Designing a small helical binder for L-dopachrome isomerase

A binder at this site on L-dopachrome isomerase, from Panagrolaimidae nematodes, has to handle two kinds of chemistry. Leucine, isoleucine, valine and proline offer nonpolar surface to cover, but beside them lie charged side chains, backbone groups and both ends of the chain, which need hydrogen-bond partners or access to water. Every structure here comes from a model, and every effect on binding is predicted from those modelled interfaces, not measured.

The target sequence is: MPVVVFSTDRQLPKEFDQKFVEFLGKTLNKPPENIFVKINDNQRLTLGGTQSPQGTAILEIKAVGIFNPVSNAEFSQKISEHLSEEIQIPPQRILIEFIDLNPSFVGKAGTTIEKLLSRQ

The starting binder, of 90 residues, is: SLRREVLDNHALVMRAMRAFLRKAGGEGEPTAEEEPFAPLSPPEMQEVVEEILARARRLDAALEERGVDDAEAKRLAKNTIEVSETQLSI

The two are predicted to dock like this:
């Protein structure tokens, strides 16, 4: 169950949220209904202390067991292309953090993912 | 027998989950029973878990249809389904 926090200085249309969740589901190979997304638009963002009319974005993707160097490069390419197409932010101003979560440090359903997967 | 198939499928999902958890938790080298699962990519693991889930659903339905009086087999078939669905959801 990926947890995604997306922050941008652009104002986003209402239909962006649904399209983004569907895109993430396809890209991460996860059902969209299992993806938590927090979206922060209209944020004051700088790169090197500078704002840009072209826009800026920071994306945090937290998940268990889907991240490695090869897949992360592919995710970054696909996500940057999607954001450039949808909201015209140049890829050079998009930063993506891939955060690999330990299953024992993720709580779900009143327990941990480690417990849910090891419980017989 | 249905019981043997249920037990084998359950053992398979539990080995796959131990391998998955060890890799995701950074807990050292895989054990011998985990080694077949350790090199699997996330999509390959998903395919394996989907096959286990489909088999568990068929076995659970077969146990119900035949009225099998084996509480352990019924429990393990359902546990296999639950574990598989959980892994595919995360």
């Amino acid at each position: 169950m990926p947890v995604v926090v997306f922050s941008t200085d652009r104002q986003l249309p209402k239909e962006f949220d649904q399209k983004f969740v569907e895109f993430l589901g396809k890209t991460l190979n996860k059902p969209p209904e299992n993806i938590f997304v927090k979206i922060n638009d209209n944020q004051r963002l700088t790169l090197g202390g500078t704002q840009s009319p072209q826009g800026t974005a920071i994306l945090e993707i937290k998940a268990v067991g889907i991240f490695n160097p090869v897949s992360n490069a592919e995710f970054s390419q696909k996500i940057s292309e999607h954001l450039s197409e949808e909201i015209q932010i140049p890829p050079q101003r998009i930063l993506i953090e891939f955060i690999d979560l330990n299953p024992s440090f993720v709580g779900k359903a009143g327990t941990t993912i480690e417990k849910l997967l090891s419980r017989q | 027998s249905l019981r043997r198939e249920v037990l084998d499928n359950h053992a398979l999902v539990m080995r796959a989950m131990r391998a998955f958890l060890r890799k995701a938790g950074g807990e050292g080298e895989p054990t011998a029973e985990e080694e077949p699962f350790a090199p699997l990519s996330p999509p390959e693991m998903q395919e394996v878990v989907e096959e286990i889930l489909a088999r568990a659903r068929r076995l659970d339905a077969a146990l119900e249809e035949r009225g099998v009086d084996d509480a352990e087999a019924k429990r393990l078939a359902k546990n296999t389904i639950e574990v598989s669905e959980t892994q595919l959801s995360i």

At the start, the binder's first helix lays M17, F20 and L21 against target L117, with F20 also reaching target V64 and G65, and L21 reaching target P103 and E114. Its fourth helix covers L117 too, and hydrogen-bonds to the backbone of target R119 and Q120 through N79 and R75. The third helix meets target I66 and N29, and the binder's terminal I90 bonds to target M1. Each design makes several binder edits to the working design, the best so far, so no single edit can be credited with an outcome.

With M14Q, N79H, Q87E and L88Q, predicted affinity decreases. Binder Q14 and H79 both hydrogen-bond to the target's terminal backbone, but E87 only grazes target L117, where glutamine sat against it, and binder V83 loses L117 too. A carboxylate is costly to shield from water, so it may be a poor neighbour for this leucine. The starting sequence remains the working design.

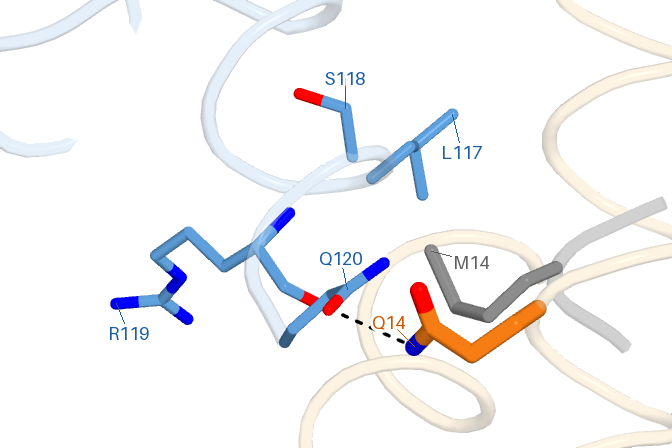
M14Q beside target L117, S118, R119 and Q120, with the old side chain gray, the new one orange and the target's residues blue. Here and below, any dashes link polar atoms that lie close in one sampled model; some don't hold up in repeat predictions, and the text doesn't count them.

V13L, G25A and E64A make the modelled interaction stronger. The contacts do not explain it: binder positions 13 and 64 make no lasting contact with the target, and A25 skims target N102 and P103 just as glycine did. Alanine favors a helix more than glycine does, so a steadier first helix is one possibility. All three edits enter the working design.

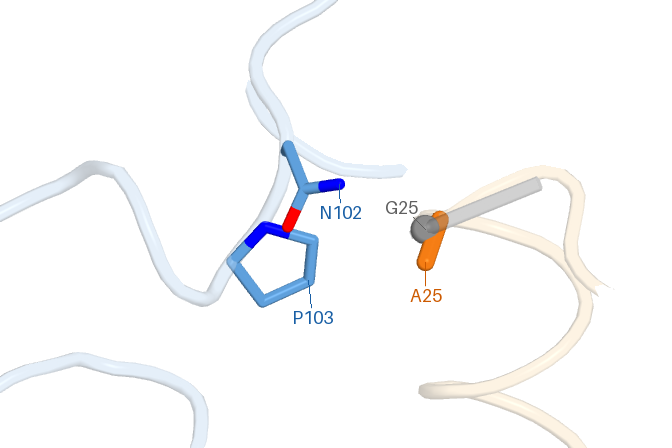
G25A near target N102 and P103.

Combining M14S, L21F, E82R and I90Y gives a much poorer predicted binder. The model cannot place it on the target with confidence, so there are no new contacts to read. Bulky rings replace binder L21 and I90, which fitted against target P103 and I113 respectively, and R82 brings positive charge near target R119. Any of these could be responsible, and none is kept.

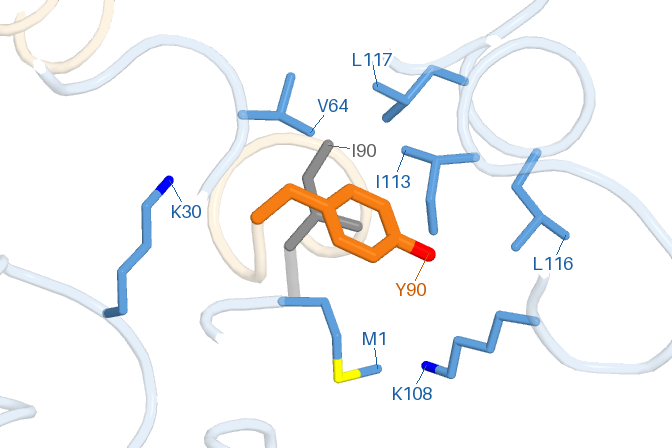
I90Y with target M1, K30, V64, I113 and L117.

H10F, A25R, E27G and R75Y bring a predicted loss. Binder R25 gains a salt bridge to target E114, and Y75 keeps the hydrogen bond to the backbone of target Q120. However, binder M14 comes away from Q120 and N79 loses its bond to the backbone of target R119. Rings at 10 and 75, both now against Q120, may disturb the arrangement around the target's tail. The edits are dropped.

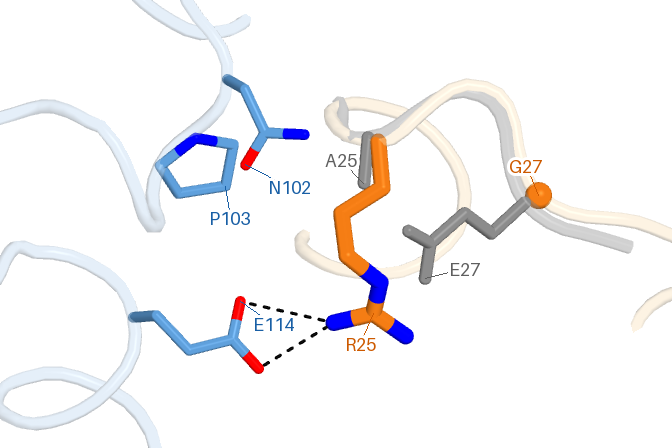
A25R and E27G near target N102, P103 and E114.

Predicted affinity falls sharply with M17F, A24S and A25E, and no reliable binding position emerges. Binder M17 lay against target L117, where a rigid ring may fit less easily than flexible methionine. The other edits put polar groups near target P103, and E25 could be repelled by target E114. The working design stands.

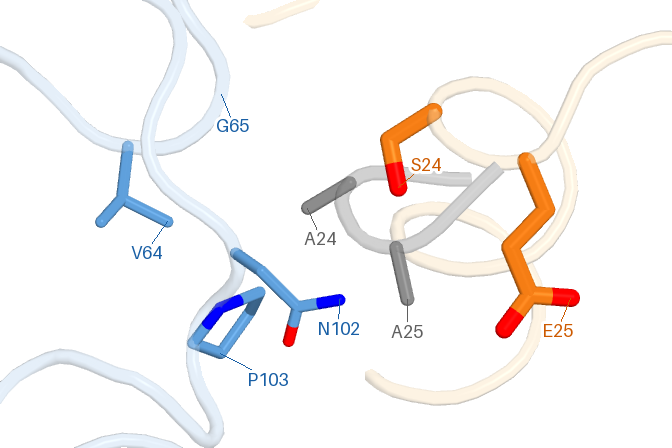
A24S and A25E, laid onto the earlier design's pose, near target V64, G65, N102 and P103.

The design carrying R75Q, S89F and I90T is a poorer predicted binder and is set aside. Binder F89 finds target P31 and N34, but its backbone no longer bonds to target M1, and Q75 hardly reaches target Q120. Binder T90 keeps M1 and target I113 while giving up target V64, consistent with a smaller, more polar side chain covering less nonpolar surface.

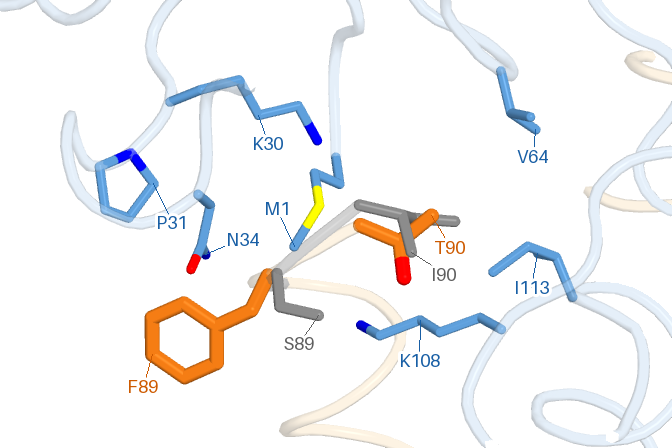
I90T and S89F with target M1, P31, N34, V64 and I113.

F20V, Q46E, N79D and I90V produce a large predicted loss and are discarded. The resulting complex is too uncertain to interpret. Binder F20 had spanned target V64, G65 and L117, a reach valine is unlikely to match. Aspartate at 79 also lacks the amide that can donate a hydrogen bond to the backbone of target R119.

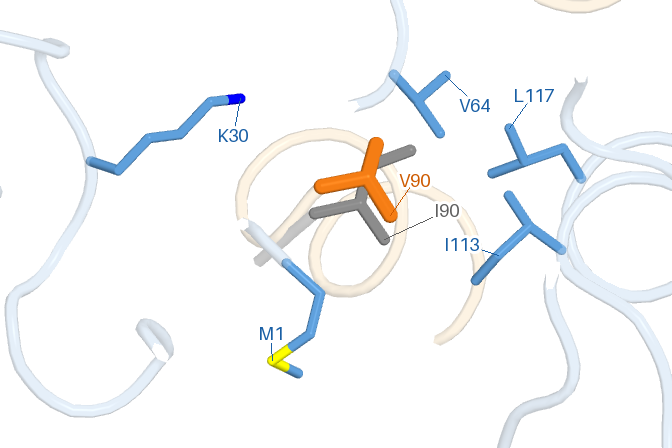
I90V with target M1, K30, V64, I113 and L117.

The modelled interaction gets weaker with L21I, R75Q, N79S and L88M. Binder I21 holds target E114 and L117 but loses P103, perhaps because isoleucine branches closer to the backbone. Binder Q75 and S79 both bond to the backbone of target Q120, yet the bond to target R119 disappears, as does binder M14's contact with Q120. Nothing carries forward.

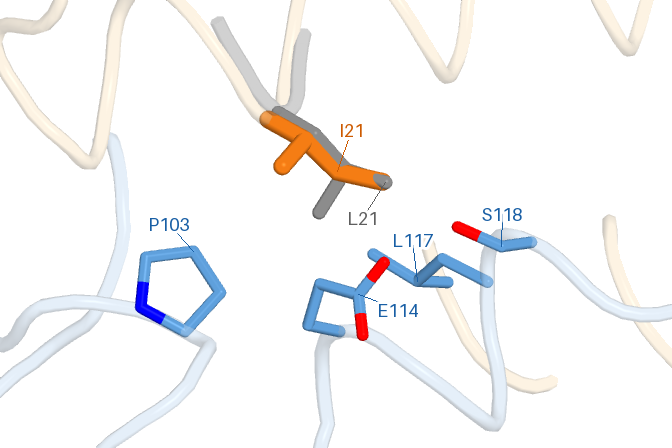
L21I among target P103, E114, L117 and S118.

For A24K, A25V, P43N and E82T, predicted affinity decreases steeply. Binder K24 stays on target P103, adds G65 and forms a salt bridge with target D100, while N43 hydrogen-bonds to target N29. Only faint contacts are lost, so the contacts do not account for the fall. Confining a long, charged lysine where alanine sat may cost more than the salt bridge returns. The working design is unchanged.

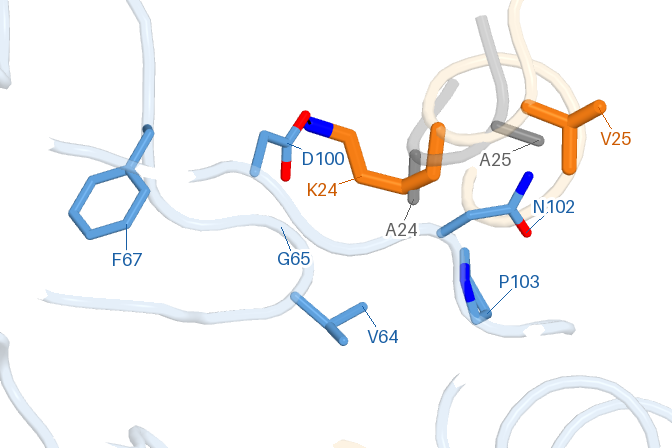
A24K and A25V near target G65, D100, N102 and P103.

L12E, M14R, P43D and T86W yield a predicted gain. Binder R14 still rests on target Q120, as methionine did, and adds a hydrogen bond; arginine suits a polar residue at the negatively charged chain end. Binder D43 bonds to target N29, which proline did not engage. Binder W86 keeps target L116 and trades L117 for K108 and A109, while E12 stays clear of the target. This becomes the working design.

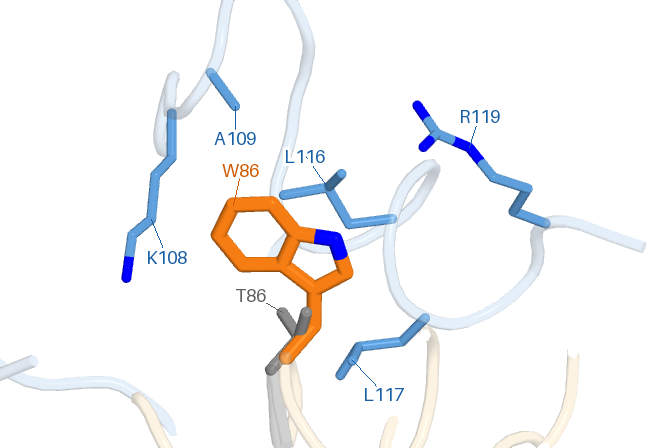
T86W with target K108, A109, L116, L117 and R119.

R14M, P42A, V49M and Q87Y leave the modelled interaction far weaker and are not adopted. Binder M14 touches target L117 and Q120 but cannot make arginine's hydrogen bond, and Y87 leaves L117 altogether. The first helix seems to shift, since binder F20 exchanges target G65 and L117 for P103, and L21 loses target E114. Disturbed packing around L117 is a plausible cause.

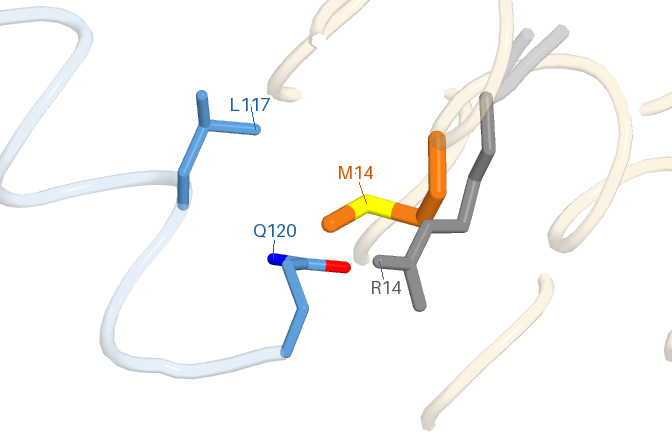
R14M beside target L117 and Q120.

With Q46K, L76K, W86I and Q87F, predicted affinity increases. Binder K46 lies along target N29 and hydrogen-bonds to it, where glutamine had drifted to the edge of contact. Binder I86 gives up target K108 and A109 but covers both L116 and L117, and F87 gives L117 a wholly nonpolar neighbour. Both should suit these leucines. Binder K76 has no stable target partner. All four edits join the working design.

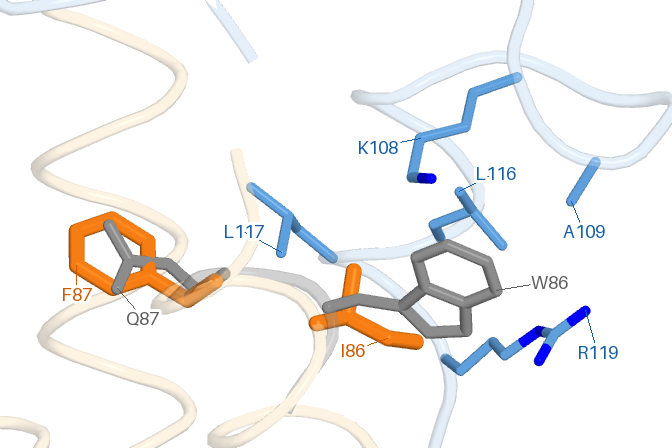
W86I and Q87F with target K108, A109, L116, L117 and R119.

A large predicted loss follows L21W, P42Q, F87K and S89W. Binder W89 spreads over target M1, N34, K108 and I113, and Q42 bonds to the backbone of target L28 and N29. But binder W21 loses target P103, K87 scarcely meets target L117, and N79 loses its bond to target R119. New contacts at the rim apparently cannot offset these losses, and the edits are abandoned.

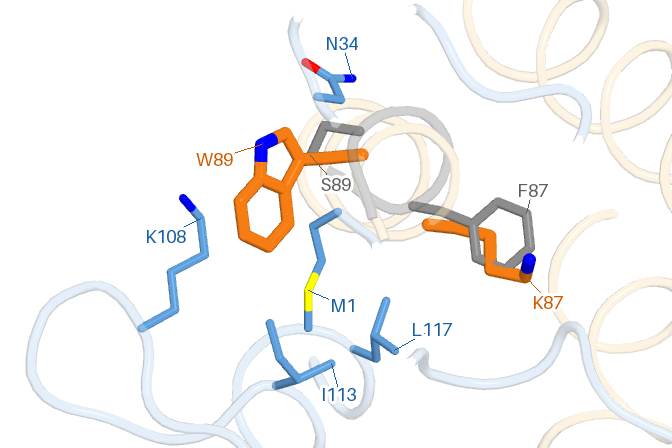
S89W and F87K with target M1, N34, K108, I113 and L117.

A24S, D43P and S89T make a poorer predicted binder, so the working design stays. Binder S24 still sits on target P103, and T89 swaps a backbone bond with target N34 for one with M1. The clearest change is at binder position 43, where proline cannot reproduce aspartate's hydrogen bond to target N29.

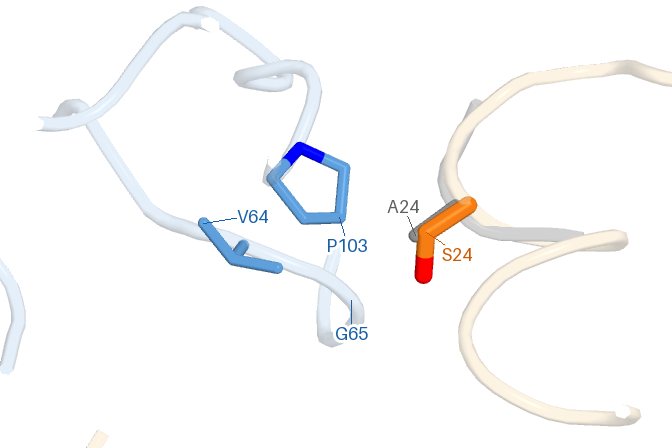
A24S near target V64, G65 and P103.

Under A25V, K46R and R75L, the modelled interaction weakens. Binder V25 gains contact with target P103, but R46 only brushes target N29 despite keeping lysine's charge. Binder L75, with no side-chain donor, loses target Q120 entirely. The missing hydrogen bonds probably outweigh the added packing, and the edits are not retained.

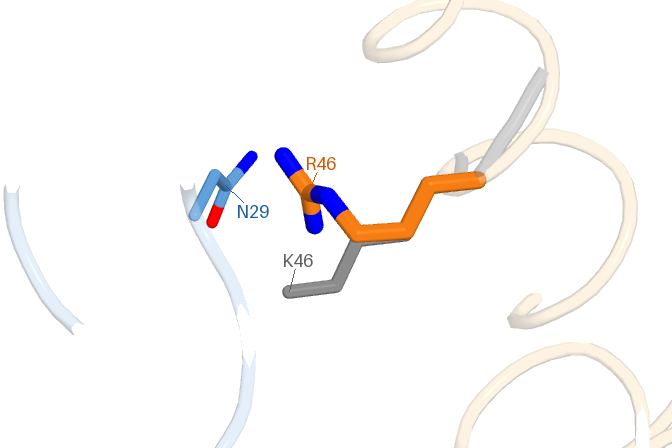
K46R beside target N29.

L21E, A25L, K46T and L88A cause a large drop in predicted affinity, with no dependable model of the complex. Binder E21 would put a negative charge against nonpolar target P103 and L117 and beside negative E114, and T46 may be too short for target N29. The working design is kept.

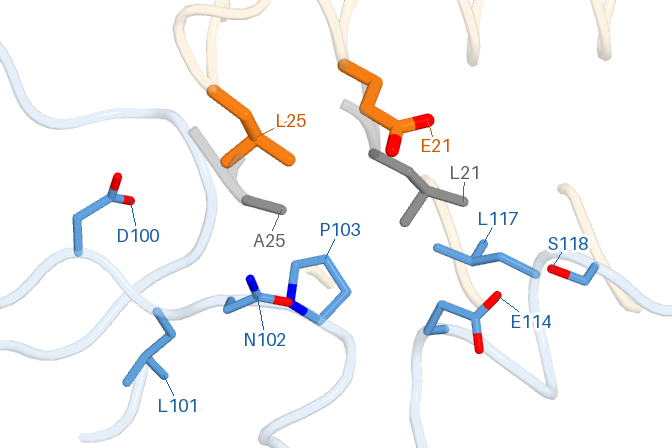
L21E and A25L near target N102, P103, E114 and L117.

L21Y, N79Y and E82W give a far poorer predicted binder and are also dropped. Binder Y21 bonds to target S104 but leaves L117. Binder W82 rests on target R119 in place of glutamate's salt bridge, and positions 75 and 79 both lose their hydrogen bonds to the target's backbone. Aromatic bulk seems a poor substitute for polar pairing at this tail.

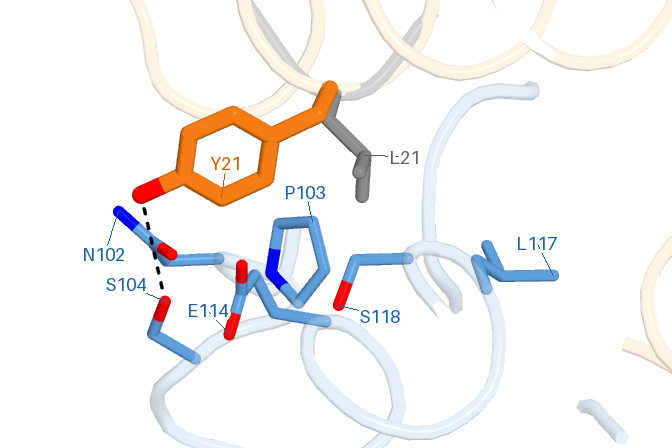
L21Y with target P103, S104, E114 and L117.

The best design overall is the one completed by Q46K, L76K, W86I and Q87F. It is a far better predicted binder than the start, with a confidently modelled interface, and differs from it by L12E, V13L, M14R, G25A, P43D, Q46K, E64A, L76K, T86I and Q87F.

Its sequence is: SLRREVLDNHAELRRAMRAFLRKAAGEGEPTAEEEPFAPLSPDEMKEVVEEILARARRLDAALAERGVDDAEAKRKAKNTIEVSEIFLSI

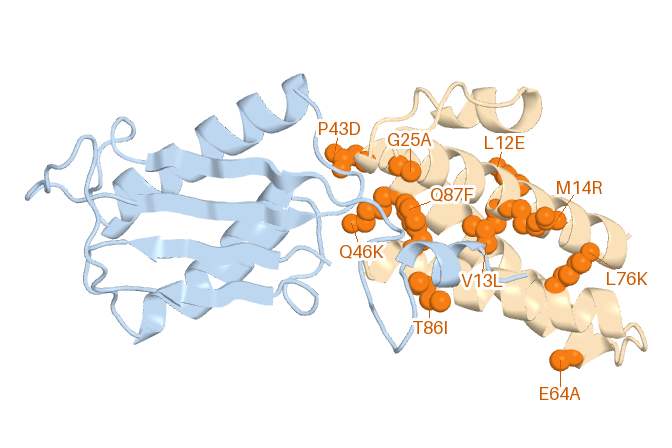
The whole final complex, with the target pale blue, the binder pale orange and side chains that differ from the start as orange spheres.

The predictions favor a nonpolar cover for target L117, supplied by binder M17, F20, L21, V83, I86 and F87. Leucine at 21 bridges target P103, E114 and L117, and every design replacing it is a poorer predicted binder, though each carries other edits. Binder A24 and P42 rest on target P103 and I66, and I90 pairs a backbone bond to target M1 with nonpolar contact on I113.

Around that core, the predictions favor well-placed polar side chains: donors at binder R14, R75 and N79 for the target's tail, acidic E82 for target R119, and D43 and K46 for target N29. They argue against charge at binder positions 21 and 87, large rings at 21, shrinking F20, replacing the small A24 with a polar residue, and giving up these hydrogen bonds for extra bulk or a new salt bridge at the rim.